# Substitutions in a nanobody against a DUF2249 protein

The target was the DUF2249 domain-containing protein from Rhodospirillum rubrum.

Target sequence: MDDDTSPDLDLRGLAPPAPMVAILTRIDEGRATAPFTVTLPHYPAPLFEELERRGWDADVLSVGLDGARLRLFPARRR

Starting nanobody, numbered sequentially along the chain: QVQLQESGGGLVQPGGSLTLSCAASGYTQGIDWMGWFRQAPGKENEGVAAIVNYKGKTTYADSVKGRFTISRDNAKDTVYLRMNSLKPEDTAIYYCASLIWNYDTYTSEFYWGQGTQVTVSS

Backbone model:
């Protein structure tokens, strides 16, 4: 039961900055089911601060030549 | 230009330990991700362990969890891979890698070391 059954959003094929915009728009519009997993074409260094501003956090699941995979989730309350 | 220099590889018996290090130089902005990949004969390149700049989060391949530990020095320009309980299947060339974000293209760029051989054999 520890397997992640969250939606997986594959954003590879999108030109920068569209992958990060898609993630943040999904969160800002209240459409994100938490947690959810994203696959991006590049490791998204600036994303983490933007998630933090919105009360979200991420775990880095993998990074490779074909992109990065992250699990995104609301940060615990203060 | 970013340069990565690995050291610490060698020959060790099964059950033994090694610590690899990777020193980065020539960077003009912070390194966002540093980690280790390995390639064994006849196998694809495999991510082993990494540490991200954001909150120092670490990740590990399932095959090395509990046996390998990645850490970095306070200056964040050197990472270490402590490898314990080594097995013959850990034999590979180990490559240090780093990622730096390009704010003009909104992409991350890989920078690679030349690799260091680790051989686990009786």
């Amino acid at each position: 039961m520890d397997d992640d059954t969250s939606p997986d959003l594959d954003l590879r094929g999108l030109a920068p900055p569209a992958p990060m915009v898609a993630i943040l728009t999904r969160i800002d519009e209240g459409r994100a089911t938490a947690p959810f997993t994203v696959t991006l074409p590049h490791y998204p260094a600036p994303l983490f601060e933007e998630l933090e501003r919105r009360g979200w956090d991420a775990d880095v699941l993998s990074v490779g030549l074909d992109g990065a995979r992250l699990r995104l989730f609301p940060a615990r309350r203060r | 230009q970013v340069q990565l220099q690995e050291s610490g590889g060698g020959l060790v018996q099964p059950g033994g330990s090694l610590t690899l290090s990777c020193a980065a130089s020539g960077y003009t902005q912070g390194i966002d991700w540093m980690g280790w990949f390995r390639q064994a004969p006849g196998k694809e390149n495999e991510g082993v362990a990494a540490i991200v700049n954001y909150k120092g989060k670490t990740t590990y391949a399932d095959s090395v969890k509990g046996r390998f530990t990645i850490s970095r020095d306070n200056a964040k320009d050197t990472v270490y891979l402590r490898m314990n309980s080594l097995k013959p299947e850990d034999t590979a060339i180990y490559y240090c890698a780093s990622l730096i974000w390009n704010y003009d293209t909104y992409t991350s760029e890989f920078y690679w070391g030349q690799g260091t051989q680790v051989t686990v054999s009786s």

All structures and outcomes here were computed predictions, not measurements.

## Step 1: Y54I, Y106T

What Y54I with Y106T produced was far weaker predicted binding than the starting design. In the binder, Y54 of CDR2 had rested against target F48, while Y106 of CDR3 had only grazed target P16 and P17. The variant could not be placed reliably. Losing the aromatic pairing with F48 may have mattered, but neither substitution was isolated.

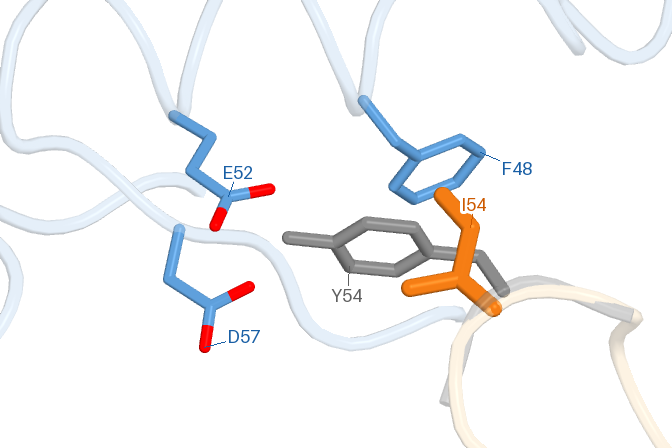
Y54I, with the variant laid onto the earlier pose, showing the old side chain in gray, the new in orange and target F48, E52 and D57 in blue. Dashes in these pictures mark polar contacts in a single prediction; the text counts only contacts that most of the models share.

## Step 2: D32E, Y54D, L99Y, F110Y

Put simply, D32E, Y54D, L99Y and F110Y made the modelled binder stick far less tightly than the current lead. The original residues had touched target A45, F48, Y43 and the G64–L65 stretch, respectively. No dependable complex emerged, so the damage could not be traced to any one position.

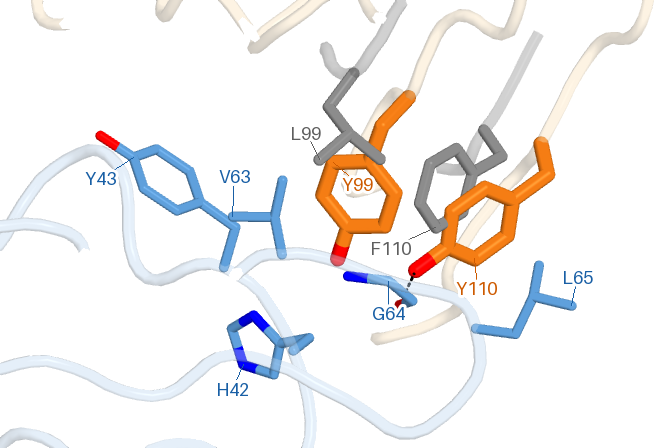
F110Y and L99Y beside target H42, Y43, V63, G64 and L65.

## Step 3: Y54K, K57F

The Y54K, K57F variant was predicted to bind far less strongly than the current lead. Binder K57 had formed salt bridges with target D57 and D59 and a hydrogen bond to the backbone of target A58. A phenylalanine side chain can do neither, and the ring facing target F48 was also gone. Either loss could have contributed, but the new pose was too uncertain to tell.

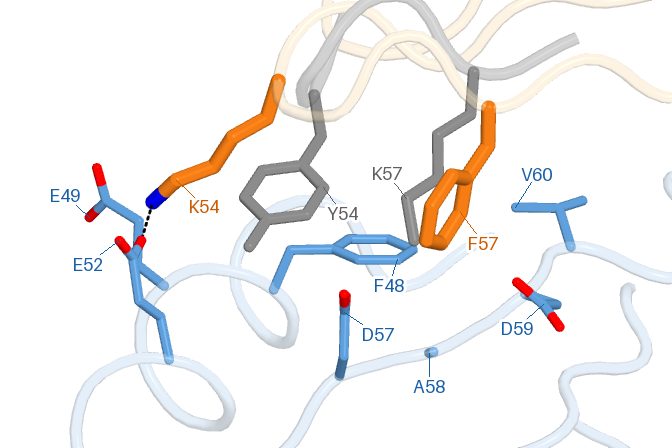
K57F and Y54K near target F48, E52, D57, A58 and D59.

## Step 4: W101S, T105I

The W101S, T105I variant was about the same as the current lead in predicted binding and was not kept. In CDR3, W101 had covered target M20 and Y43 through P46, and T105 had brushed target P16; neither replacement held a steady contact.

Elsewhere, binder D32 moved from target A45 to Y43, binder W33 reached target G64, and binder Y54 hydrogen-bonded to target D57. Binder T107 lost target H42, and binder S108 lost its hydrogen bond to the target Y43 backbone. The new contacts may have offset the losses.

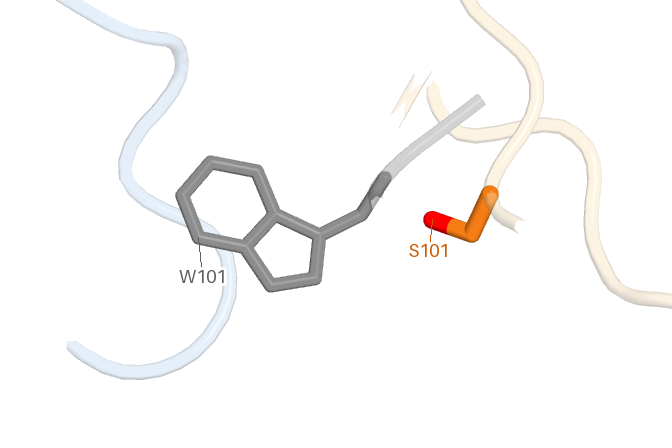
W101S, with the old binder laid onto the new pose and no target residue close enough to draw.

## Step 5: W33I, V52L, T105M, S108M

Together, W33I, V52L, T105M and S108M produced much weaker computed binding than the current lead. Binder W33, V52 and S108 had all leaned on target Y43, with S108 also bonding to its backbone. Reshaping that cluster was a plausible cause, though no trustworthy pose was available to check.

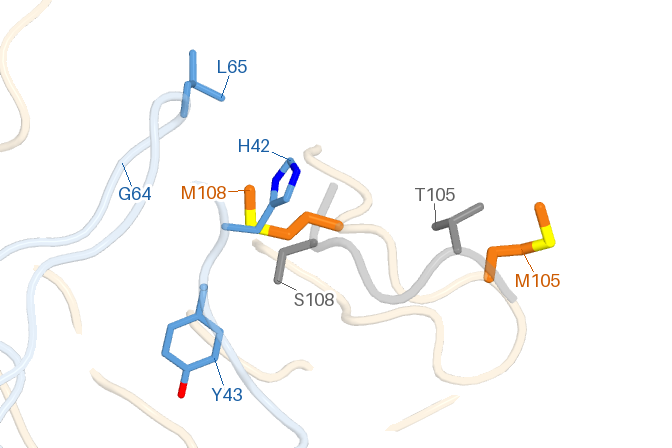
S108M and T105M with target H42, Y43, G64 and L65.

## Step 6: D32Y, T107Y

D32Y and T107Y were predicted to make the binder stick far less tightly than the current lead. D32 in CDR1 had sat against target A45, and T107 in CDR3 against target H42. The variant found no convincing placement, perhaps because tyrosine was too bulky for one or both sites.

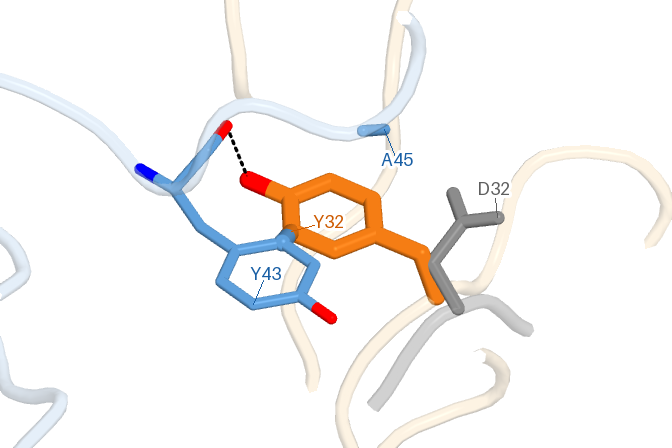
D32Y beside target Y43 and A45.

## Step 7: K57R

With K57R alone, the modelled variant bound less strongly than the current lead. Arginine kept the salt bridge to target D57 and the bond to the target A58 backbone, but missed target D59. Binder K55 also lost target D57 and binder V52 lost target Y43, while binder Y106 settled onto target P17. Since the charge was unchanged, arginine's different shape probably fitted these surroundings less well.

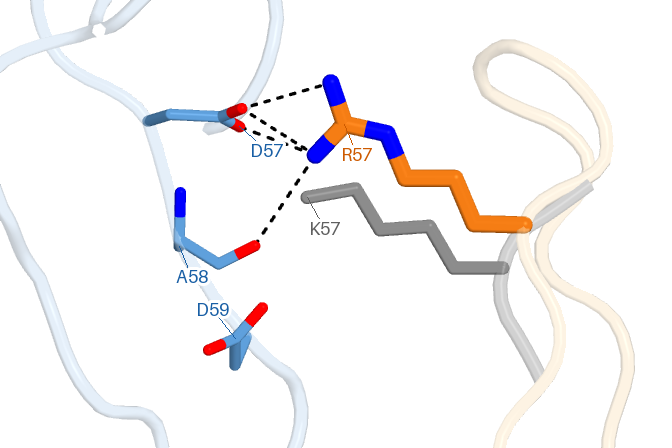
K57R beside target D57, A58 and D59.

## Step 8: L99I, F110W

The L99I, F110W variant was a stronger predicted binder than the current lead and replaced it. In CDR3, I99 met target Y43 as leucine had, while W110 retained target G64 and L65 and added V63. Binder Y106 gained packing against target P17, and binder S108 lost its packing against target Y43. The larger indole plausibly covered the nonpolar end of the target strand better, although the gain belonged to the pair.

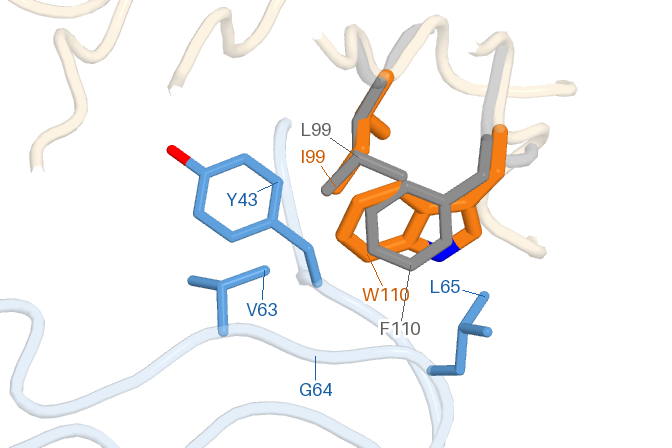
F110W and L99I with target Y43, V63, G64 and L65.

## Step 9: Y54R, W101F, Y103D, T107S

What Y54R, W101F, Y103D and T107S produced was far weaker predicted binding than the new lead. The replaced residues had contacted target F48, the Y43–P46 stretch, P46 and H42, respectively. No reliable pose remained. Putting charges where aromatic rings had met nonpolar surface was one possible reason.

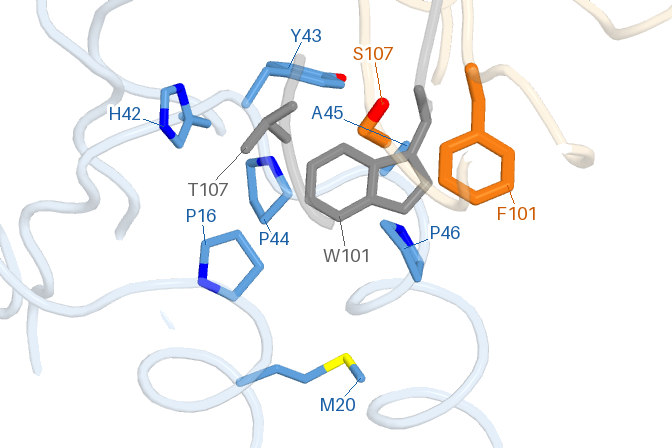
W101F and T107S near target P16, M20 and H42 through P46.

## Step 10: D32P, V52Y, W101S, Y106R

D32P, V52Y, W101S and Y106R made the modelled binder hold on far less tightly than the current lead. These positions had touched target P17, M20 and Y43 through P46, and the variant's placement was unresolved. W101S had been tolerated in step 4, which suggested that the other substitutions, or the combination, were responsible.

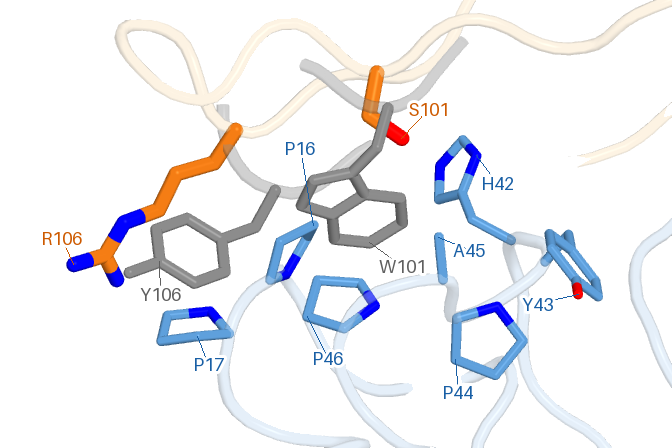
W101S and Y106R, with the variant laid onto the earlier pose, near target P16, P17 and H42 through P46.

## Step 11: S108Y, W110M

The S108Y, W110M variant was computed to bind much less strongly than the current lead. Binder S108 had hydrogen-bonded through its backbone to target H42 and also to the backbone of target Y43, while binder W110 had covered target V63 through L65. Tyrosine may have crowded the loop, and methionine offered less flat surface, but there was no credible pose to confirm either idea.

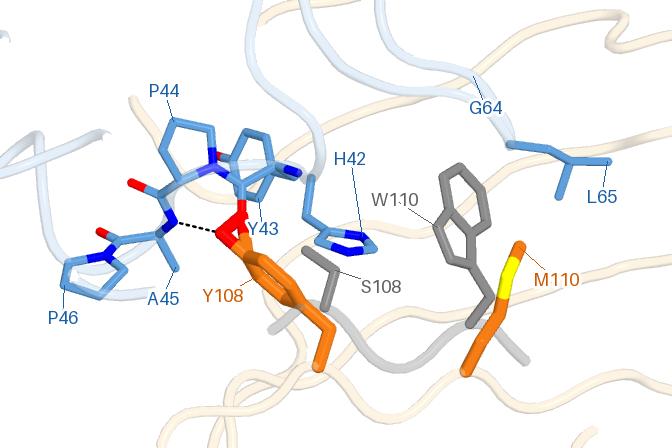
S108Y and W110M with target H42 through P46, G64 and L65.

## Step 12: W101Q, T105M

The W101Q, T105M variant was a far weaker predicted binder than the current lead. Binder W101 had lain across target Y43 through P46, and binder T105 had only skimmed target P16. The variant had no settled pose, and the contacts did not explain why it fared so differently from the pair in step 4.

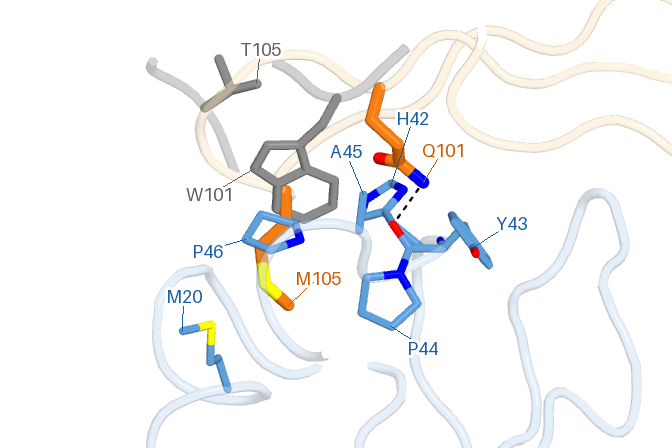
W101Q and T105M near target M20 and H42 through P46.

## Step 13: W33L, K57R, Y106M, E109D

W33L, K57R, Y106M and E109D produced tighter predicted binding, and all were carried into the current lead. In CDR1, L33 kept target Y43 and V63. Binder K57 had by then been bridging only target D57; R57 added target D59 and kept the bond to the A58 backbone. Binder M106 touched target P17 and M20 more lightly than tyrosine had, and binder position 109 still made no steady contact.

Binder Y54 and T59 gained hydrogen bonds to target D57 and the target L61 backbone, respectively. K57R alone had been unfavorable in step 7, so either its effect depended on context or its companions outweighed it.

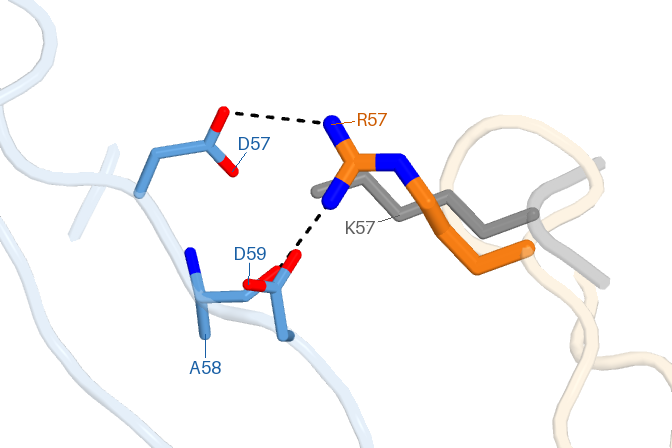
K57R with target D57, A58 and D59.

## Step 14: V52K, S108L

Put simply, V52K and S108L were expected to make the binder stick far less tightly than the current lead. Binder V52 had rested on target Y43, and binder S108 had bonded to its backbone. The complex could not be modelled with confidence. Burying a charge and losing the small serine with its hydroxyl were both plausible costs.

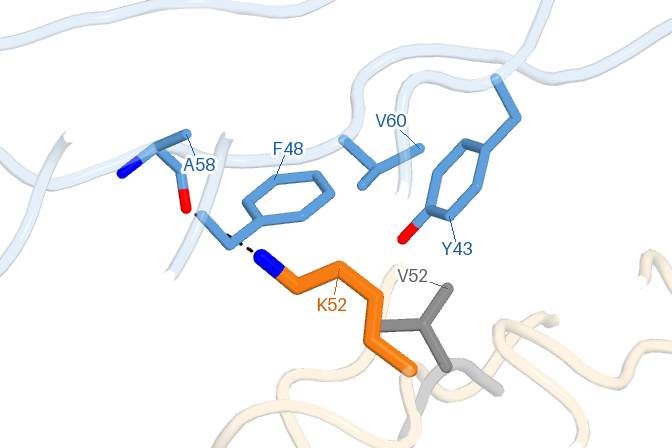
V52K among target Y43, F48, A58 and V60.

## Step 15: V52Q

The V52Q variant was predicted to bind more strongly than the current lead and took its place. Q52 in CDR2 still packed against target Y43 and now also hydrogen-bonded to it. Binder Y54 and K55 switched their polar contacts from target D57 to target E52, binder T59 gained packing against target L61, and binder R57 lost target D59. A neutral amide apparently suited the partly polar tyrosine, though the neighboring shifts may also have helped.

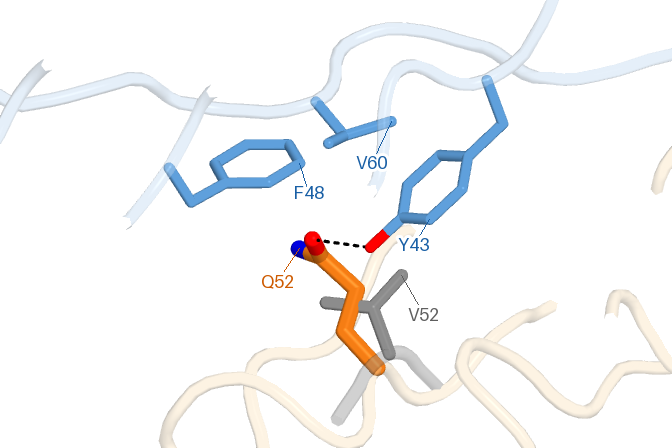
V52Q beside target Y43, F48 and V60.

## Step 16: Y54K

The Y54K variant was a weaker predicted binder than the current lead and was dropped. Binder Y54 had lain against F48 and E49 on the target helix and hydrogen-bonded to target E52; lysine merely grazed E49. Binder Q52 also lost its packing against target Y43, while framework F37 gained target G64. Even beside acidic residues, a positive charge seemed a poor exchange for the ring and hydroxyl.

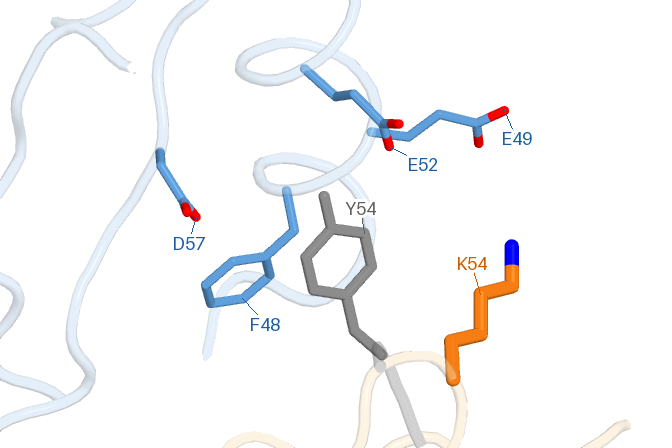
Y54K near target F48, E49, E52 and D57.

## Final design

The best design came from step 15 and was predicted to bind far better than the start. It carried W33L, V52Q, K57R, L99I, Y106M, E109D and F110W.

Final sequence: QVQLQESGGGLVQPGGSLTLSCAASGYTQGIDLMGWFRQAPGKENEGVAAIQNYKGRTTYADSVKGRFTISRDNAKDTVYLRMNSLKPEDTAIYYCASIIWNYDTMTSDWYWGQGTQVTVSS

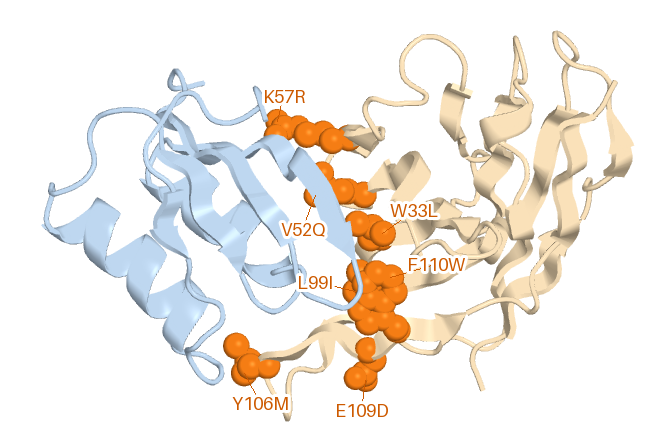
The whole final complex, with the target pale blue, the binder pale orange and side chains that differ from the start as orange spheres.

## What the target wanted from a binder

The predictions favored surrounding target Y43 with nonpolar binder residues at 33 and 99, a hydrogen-bonding glutamine at 52, and a small serine at 108 reaching its backbone. Of the retained substitutions, only V52Q was shown to help alone. They also favored binder Y54 against the target helix, positive side chains at binder 55 and 57 facing target E52 and D57, and a broad tryptophan at binder 110 over target V63 through L65. Binder W101 covered target M20 and P44 through P46, although one variant managed without it.

The predictions argued against replacing binder Y54, since every variant that did so lost ground. Bulky residues at binder 108, lysine or tyrosine at 52, and changes at 32 or 107 also looked best avoided, though these appeared only alongside other substitutions.